# Swapping side chains on a minibinder against a Myrnavirus minor tail protein

The target is the minor tail protein of Myrnavirus, or possibly one domain of it: MTIRPSKAKKKPVEIEVVQYAPGQYTKREWLEWCPEANIGARLSKDDETGEWIMDSDLDATDFSWFIIPTLEGDHSVEDHAWVAKGVKGEFYPIRQDIFDETYLVVEVEGVRSMVFHPDIIK

Our starting design is a 73-residue helical minibinder: SAAERAALKGKSPSERRKIAELIARFLMEIAKEQGASPEELLRAFSKFVKKNKSNKSELMLTEAILKAIFASQ

Here is the predicted structure of the unmutated complex.
């Protein structure tokens, strides 16, 4: 007897999502929305002394690491990945290519639309 | 990586070591990309750990892991 798959549709559910884009949000802003995030200090070279410096700046927008602890997968947040707050309040990253294929953005900064055209979101 | 995902898959509150190992690995990768040597990274991170009062136990664990990795090289 051969496996005979069924077809199903998920019930529609809206979740909060934020894209990790360089320069967009500060460490402070990320932690206010996603307190489970483990966001790293910045590594940089002091041009005057030549020494490498690591500092934690809540106003920084570029991070040495960005990790979301979950039980089910890749915990690191890549550049331009999305962070989602699931229906049970759990946070997890979604790669940009996966998000682009599987999600529609329906609200930006409190403005709703049936779909946001990429040119409008820019 | 699959290895990183497997290491974090069974995490509980007591599994903070696995997250610190992941952070240490990312620090090494970023230092390599930016041109910092392992010794330069550790020096910078050790100063950062001493300066920061928040999450100090986590930072000290990450520092210990970095030291152990460098001692093995």
């Amino acid at each position: 007897m051969t496996i005979r798959p069924s077809k199903a549709k998920k019930k529609p559910v809206e979740i909060e999502v934020v894209q990790y884009a360089p320069g967009q949000y500060t460490k402070r802003e990320w932690l206010e929305w996603c307190p489970e995030a483990n966001i790293g200090a910045r590594l940089s070279k002091d041009d005057e002394t030549g020494e490498w410096i690591m500092d934690s700046d809540l106003d920084a927008t570029d991070f040495s690491w960005f990790i979301i602890p979950t039980l089910e997968g890749d915990h690191s947040v890549e550049d331009h990945a999305w962070v989602a707050k699931g229906v049970k309040g759990e946070f997890y990253p979604i790669r940009q290519d996966i998000f682009d294929e599987t999600y529609l953005v329906v609200e930006v900064e409190g403005v709703r639309s049936m779909v946001f055209h990429p040119d409008i979101i820019k | 990586s699959a290895a990183e995902r497997a290491a974090l898959k069974g995490k509980s509150p007591s599994e903070r070591r696995k997250i610190a190992e992941l952070i240490a690995r990312f620090l090494m990768e970023i230092a390599k990309e930016q041109g910092a040597s392992p010794e330069e990274l550790l020096r910078a991170f050790s100063k950062f750990v001493k300066k920061n009062k928040s999450n100090k136990s986590e930072l000290m664990l990450t520092e210990a892991i970095l030291k152990a990795i460098f001692a093995s090289q």

The site spans strands and loops of the target. The binder's second helix lies against target Trp65, Ile67 and Ser76, while its third covers Trp52, Ile53 and Met54 and forms a salt bridge with Glu51.

Nothing here is measured: the structures are predicted, and we infer each change's effect from how the prediction scores the interface. Every mutant is built on, and compared with, the best design so far, which we call the reference. Swaps always refer to binder residues.

## 1. Ile30Lys

We begin in helix 2 with Ile30Lys, which is predicted to bind more tightly. The isoleucine only grazes target Leu43 and Ser64, whereas lysine forms a salt bridge with Asp62. A long, positive side chain seems to make use of an acid that isoleucine cannot pair with. Binder Gln34 also gains a hydrogen bond to the backbone of target Leu43. This mutant becomes the reference.

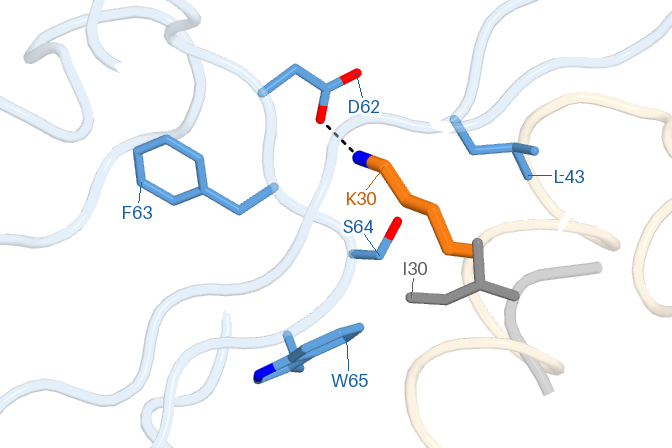
Ile30Lys near target Leu43, Asp62 and Ser64, with the old side chain gray, the new one orange and the target's residues blue. Throughout, dashed lines are the polar contacts of just the one model drawn; only those that persist from model to model count as bonds in the text.

## 2. Lys30Ala and Glu58Phe

Together, Lys30Ala and Glu58Phe are expected to hurt badly, and the model can no longer place the binder reliably. Alanine cannot keep the bridge to target Asp62, a plausible cause. But Glu58, in helix 4, brushes target Asn38, and a bulky ring there could also be responsible. We keep neither swap.

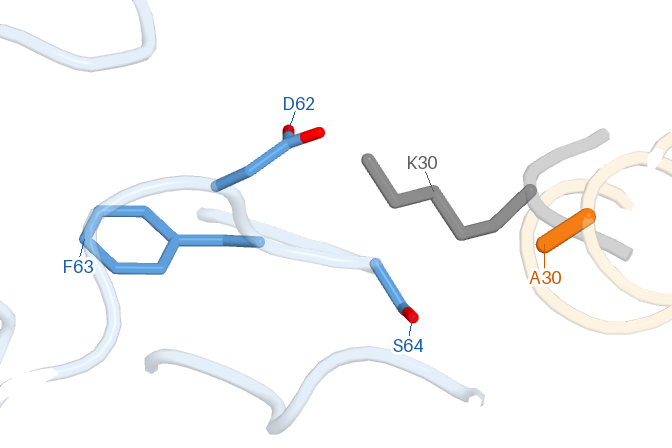
Lys30Ala beside target Asp62, Phe63 and Ser64.

## 3. Lys30Ser and Ala31Asn

The mutant carrying Lys30Ser and Ala31Asn is far inferior by the score, with no trustworthy docking. Serine has neither lysine's reach nor its charge for target Asp62, while asparagine puts a larger, polar group where Ala31 lightly meets target Leu43. Either could matter, and the reference stands.

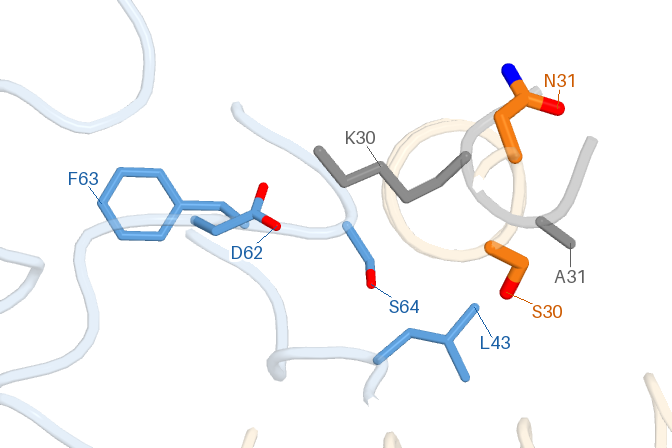
Lys30Ser and Ala31Asn, laid onto the earlier design's pose, near target Leu43, Asp62, Phe63 and Ser64.

## 4. Ile23Leu

Ile23Leu, in helix 2, is predicted to bind much more weakly. Isoleucine rests against target Trp65; with leucine, the binder's position becomes uncertain. The two are equally large and similarly greasy, so perhaps leucine's branch, one carbon farther out, fits poorly here. The contacts alone do not explain so large a drop. Ile23 stays.

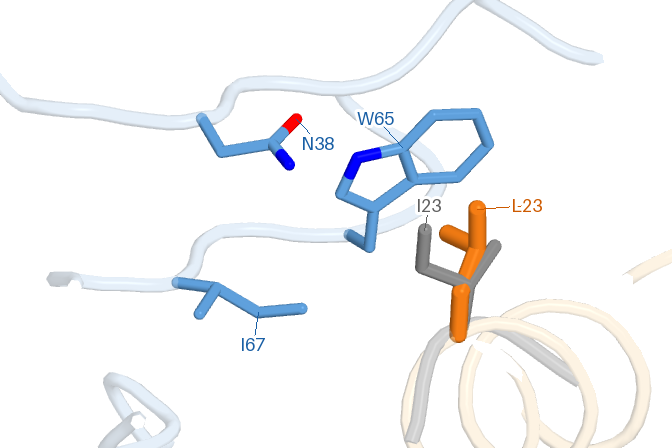
Ile23Leu, laid onto the earlier design's pose, with target Asn38, Trp65 and Ile67.

## 5. Ile19Gln

With Ile19Gln, predicted affinity is about unchanged. Isoleucine in this part of helix 2 lies against target Asp74, and glutamine keeps that contact while adding a hydrogen bond. The bond may only repay the cost of taking water away from both polar groups. We retain isoleucine.

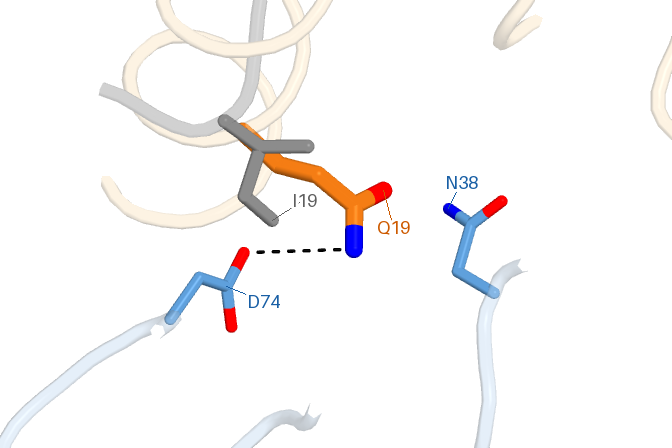
Ile19Gln next to target Asn38 and Asp74.

## 6. Glu15Asp

Glu15Asp is expected neither to help nor to hurt. Glutamate, early in helix 2, hardly reaches target Asp74, and the shorter aspartate has no lasting contact with the target. There seems to be little at stake here, and the swap is set aside.

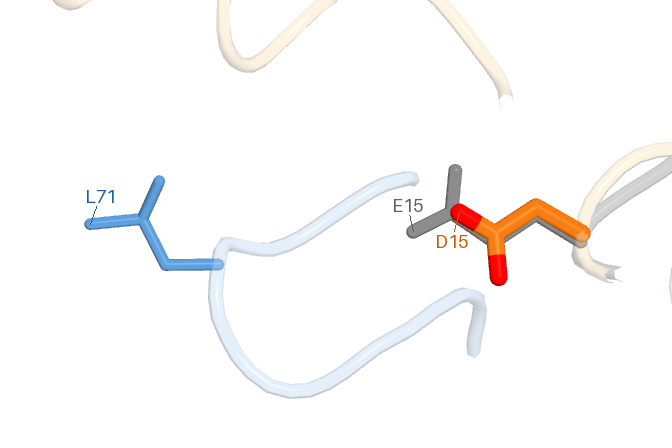
Glu15Asp shown with target Leu71.

## 7. Ala36Pro and Phe48Tyr

Combining Ala36Pro with Phe48Tyr is expected to enhance affinity. Proline, like alanine, sits on target Trp52, and may stiffen the loop between helices 2 and 3. Tyrosine, in helix 3, keeps phenylalanine's contacts with target Ala41, Met54 and Ser56, though not Asp55.

Elsewhere, binder Phe45 and Leu59 settle against target Trp65 and Gln34 against Leu43, while binder Glu40 loses its hydrogen bond to Trp52. Better overall packing may be the reason, but we cannot divide the credit. Both swaps enter the reference.

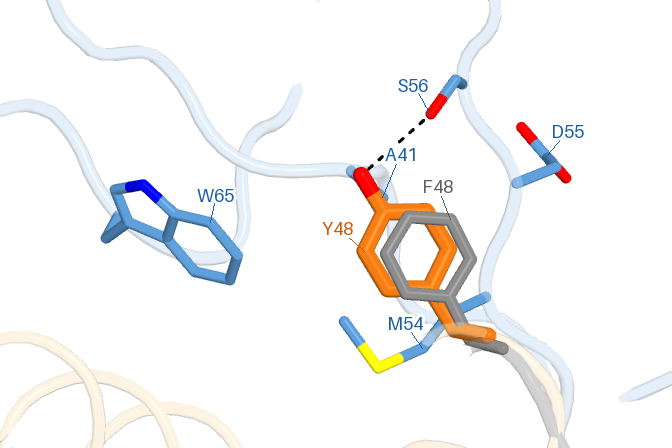
Phe48Tyr among target Ala41, Met54, Asp55, Ser56 and Trp65.

## 8. Ala7Lys and Gln34Lys

Ala7Lys plus Gln34Lys gives a mutant that is superior by the score. Position 7, in helix 1, stays clear of the target before and after. At the end of helix 2, Lys34 preserves glutamine's packing on target Leu43 and Trp52 and its hydrogen bond to the Leu43 backbone, and adds a salt bridge to Asp62. That bridge is the likelier explanation, although neither swap is tested alone. We carry both forward.

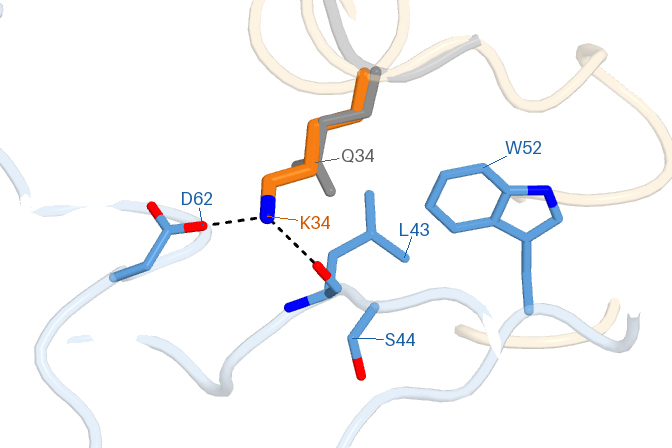
Gln34Lys with target Leu43, Ser44, Trp52 and Asp62.

## 9. Ile23Met

Ile23Met is predicted to bind about as tightly as the reference. Methionine leans on target Trp65 just as isoleucine does. Its flexible, unbranched chain may adapt to a space that suits isoleucine but not leucine. With nothing gained, we leave Ile23 in place.

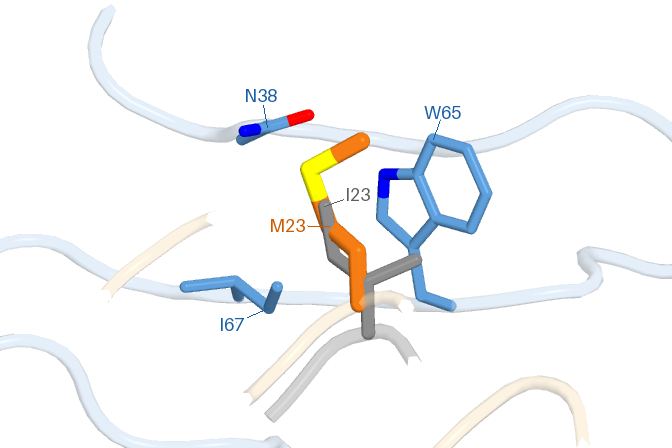
Ile23Met beside target Asn38, Trp65 and Ile67.

## 10. Lys30Asn and Pro36Phe

Pair Lys30Asn with Pro36Phe and we expect a far weaker binder, one the model cannot dock convincingly. Neutral asparagine gives up the salt bridge to target Asp62, and phenylalanine may crowd target Trp52 where proline fits. Each mutant that drops Lys30 has fared badly, but each has a second swap, and the starting design docks with isoleucine there. The lost bridge may therefore be only part of the story. Both swaps are discarded.

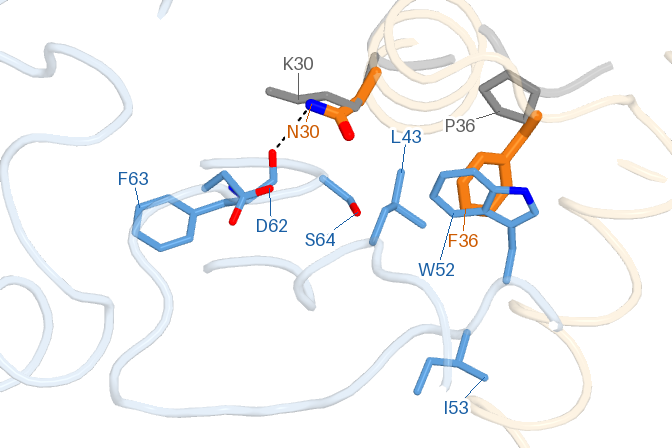
Lys30Asn and Pro36Phe with target Leu43, Trp52, Ile53, Asp62, Phe63 and Ser64.

## 11. Ile19Glu

For Ile19Glu, the score is essentially level. Glutamate trades isoleucine's packing on target Asp74 for a hydrogen bond to Asn38, and puts its negative charge near that of Asp74. Meanwhile, binder Lys11 forms a salt bridge with Asp74, and Leu22 and Ile23 pick up target His75 and Ile67, respectively. These gains may offset the repulsion. The reference is unchanged.

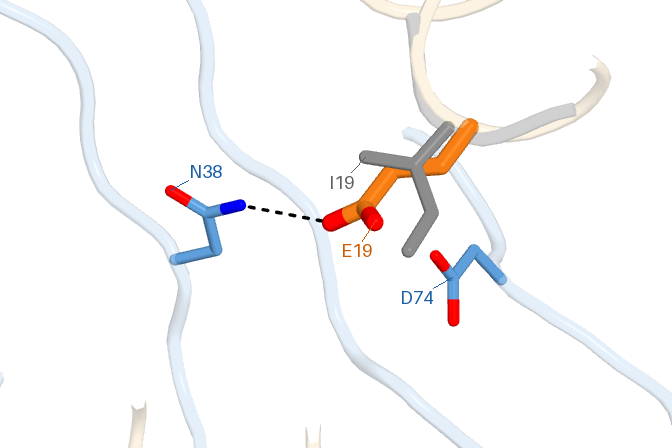
Ile19Glu shown with target Asn38 and Asp74.

## 12. Lys11Met and Ala44Val

Lys11Met with Ala44Val is expected to reduce affinity sharply, and no dependable complex emerges. Lys11, in a loop, only skims target Asp74, though methionine removes a charge that could attract it. Ala44, in helix 3, sits directly against target Trp52 and Ile53, where a branched valine may not fit. Crowding is a reasonable guess, but the effects are not separated. We take neither.

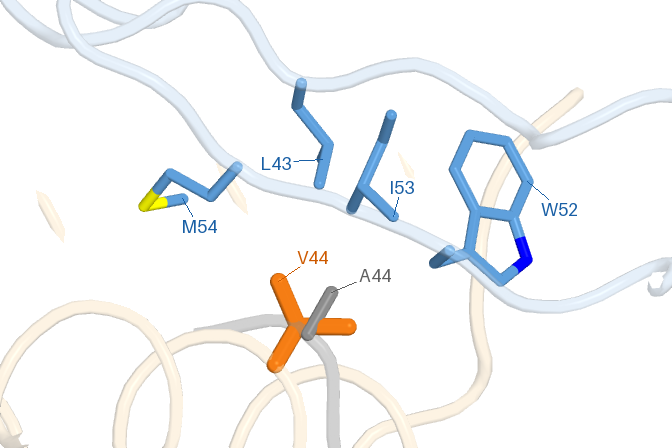
Ala44Val near target Leu43, Trp52, Ile53 and Met54.

## 13. Asn52Glu

Asn52Glu leaves predicted binding much as it was. In this binder loop, both side chains make only glancing contact with target Ser56. Binder Tyr48 loses a hydrogen bond to that serine at no apparent cost, which suggests the bond contributes little. Asparagine stays.

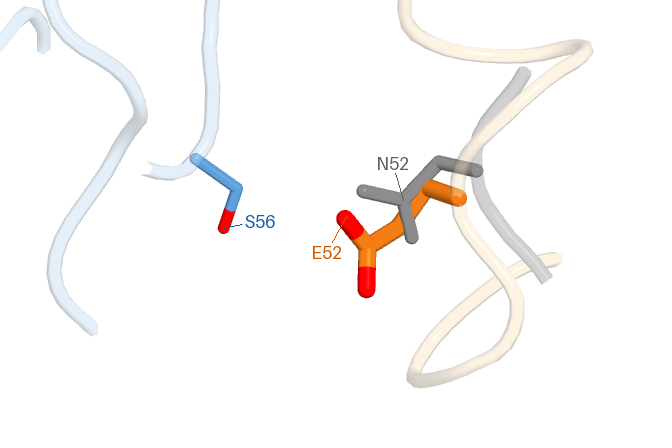
Asn52Glu beside target Ser56.

## 14. Phe26Gln

Phe26Gln, in the middle of helix 2, is expected to be a stronger binder. The ring lies across target Ser64, Trp65, Phe66 and Ser76. Glutamine still packs against Trp65 and Ser76, and also hydrogen-bonds to the backbone of Phe66 and Val77. Its amide can both donate and accept, so it probably satisfies backbone groups that a ring can only cover.

Around it, binder Ile23 gains contact with target Ile67, Lys30 meets Ser64, and Glu58 hydrogen-bonds to Asn38. This mutant is our new reference.

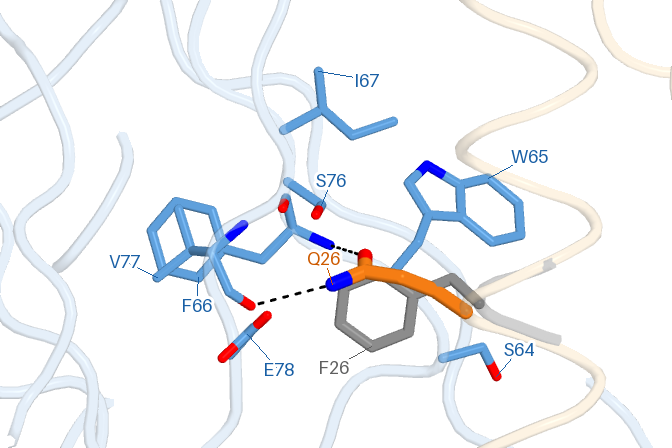
Phe26Gln among target Ser64, Trp65, Phe66, Ile67, Ser76 and Val77.

## 15. Gln26Trp and Phe45Val

Gln26Trp together with Phe45Val is predicted to bind more weakly. Tryptophan spreads over target Ser64, Trp65, Phe66, Ser76 and Val77 and hydrogen-bonds to Ser76, but glutamine's backbone bonds are gone. In helix 3, valine still touches target Met54 but, unlike phenylalanine, misses Trp65.

Binder Lys30 exchanges its Ser64 contact for a hydrogen bond to the target's Phe63 backbone, and Glu58 lets go of Asn38. Either swap could account for the decline, and we keep Gln26 and Phe45.

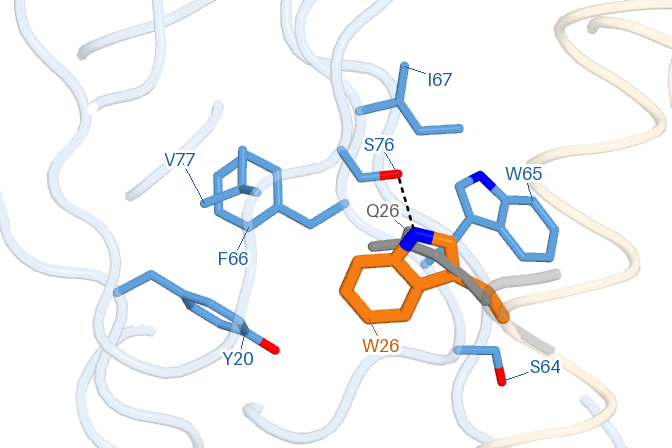
Gln26Trp among target Ser64, Trp65, Phe66, Ile67, Ser76 and Val77.

## 16. Ile19Phe

Ile19Phe is expected to have little effect on affinity. The ring extends isoleucine's contact with target Asp74 to Asn38 and Ile67, and binder Leu22 gains His75. However, binder Ile23 loses Ile67 and Glu58 loses its bond to Asn38, so the ring seems mostly to replace its neighbours' contacts. Ile19 remains.

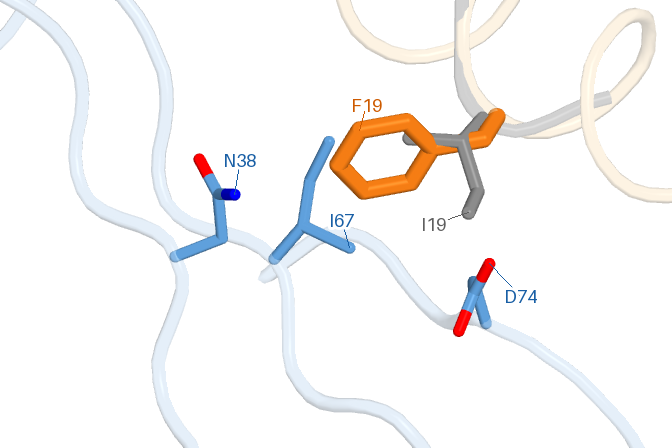
Ile19Phe with target Asn38, Ile67 and Asp74.

## What this target wants from a binder

The best design overall is mutant 14, carrying Ala7Lys, Phe26Gln, Ile30Lys, Gln34Lys, Ala36Pro and Phe48Tyr. It is far superior to the start by the score, and its interface is predicted with confidence.

Its sequence: SAAERAKLKGKSPSERRKIAELIARQLMEKAKEKGPSPEELLRAFSKYVKKNKSNKSELMLTEAILKAIFASQ

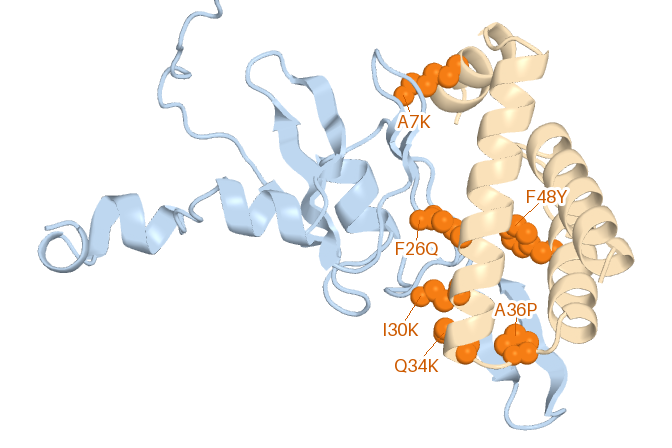
The whole final complex, with the target pale blue, the binder pale orange and the side chains that differ from the start as orange spheres.

The predictions favor a hydrophobic core with well-placed polar partners. In helix 2, they favor glutamine at 26 for the backbone of target Phe66 and Val77, and long, positive side chains at 30 and 34 for target Asp62. Single swaps support Gln26 and Lys30, while the case for Lys34 comes from a pair.

In the core, target Trp65 takes isoleucine or methionine at binder position 23. Binder Leu27, Phe45 and Tyr48 cover target Met54, with Phe45 and Leu59 also on Trp65. Compact Pro36 and Ala44 lie against target Trp52, and binder Lys47 pairs with Glu51, although none of these three is tested alone.

The clearest thing to avoid is leucine at 23. The paired swaps also advise caution about short, neutral residues at 30, extra bulk at 26, 36 or 44, and a smaller side chain at 45. Position 19 tolerates varied chemistry, and the swaps at 15 and 52 change little, so the predictions give no reason to favor added contacts at these edges.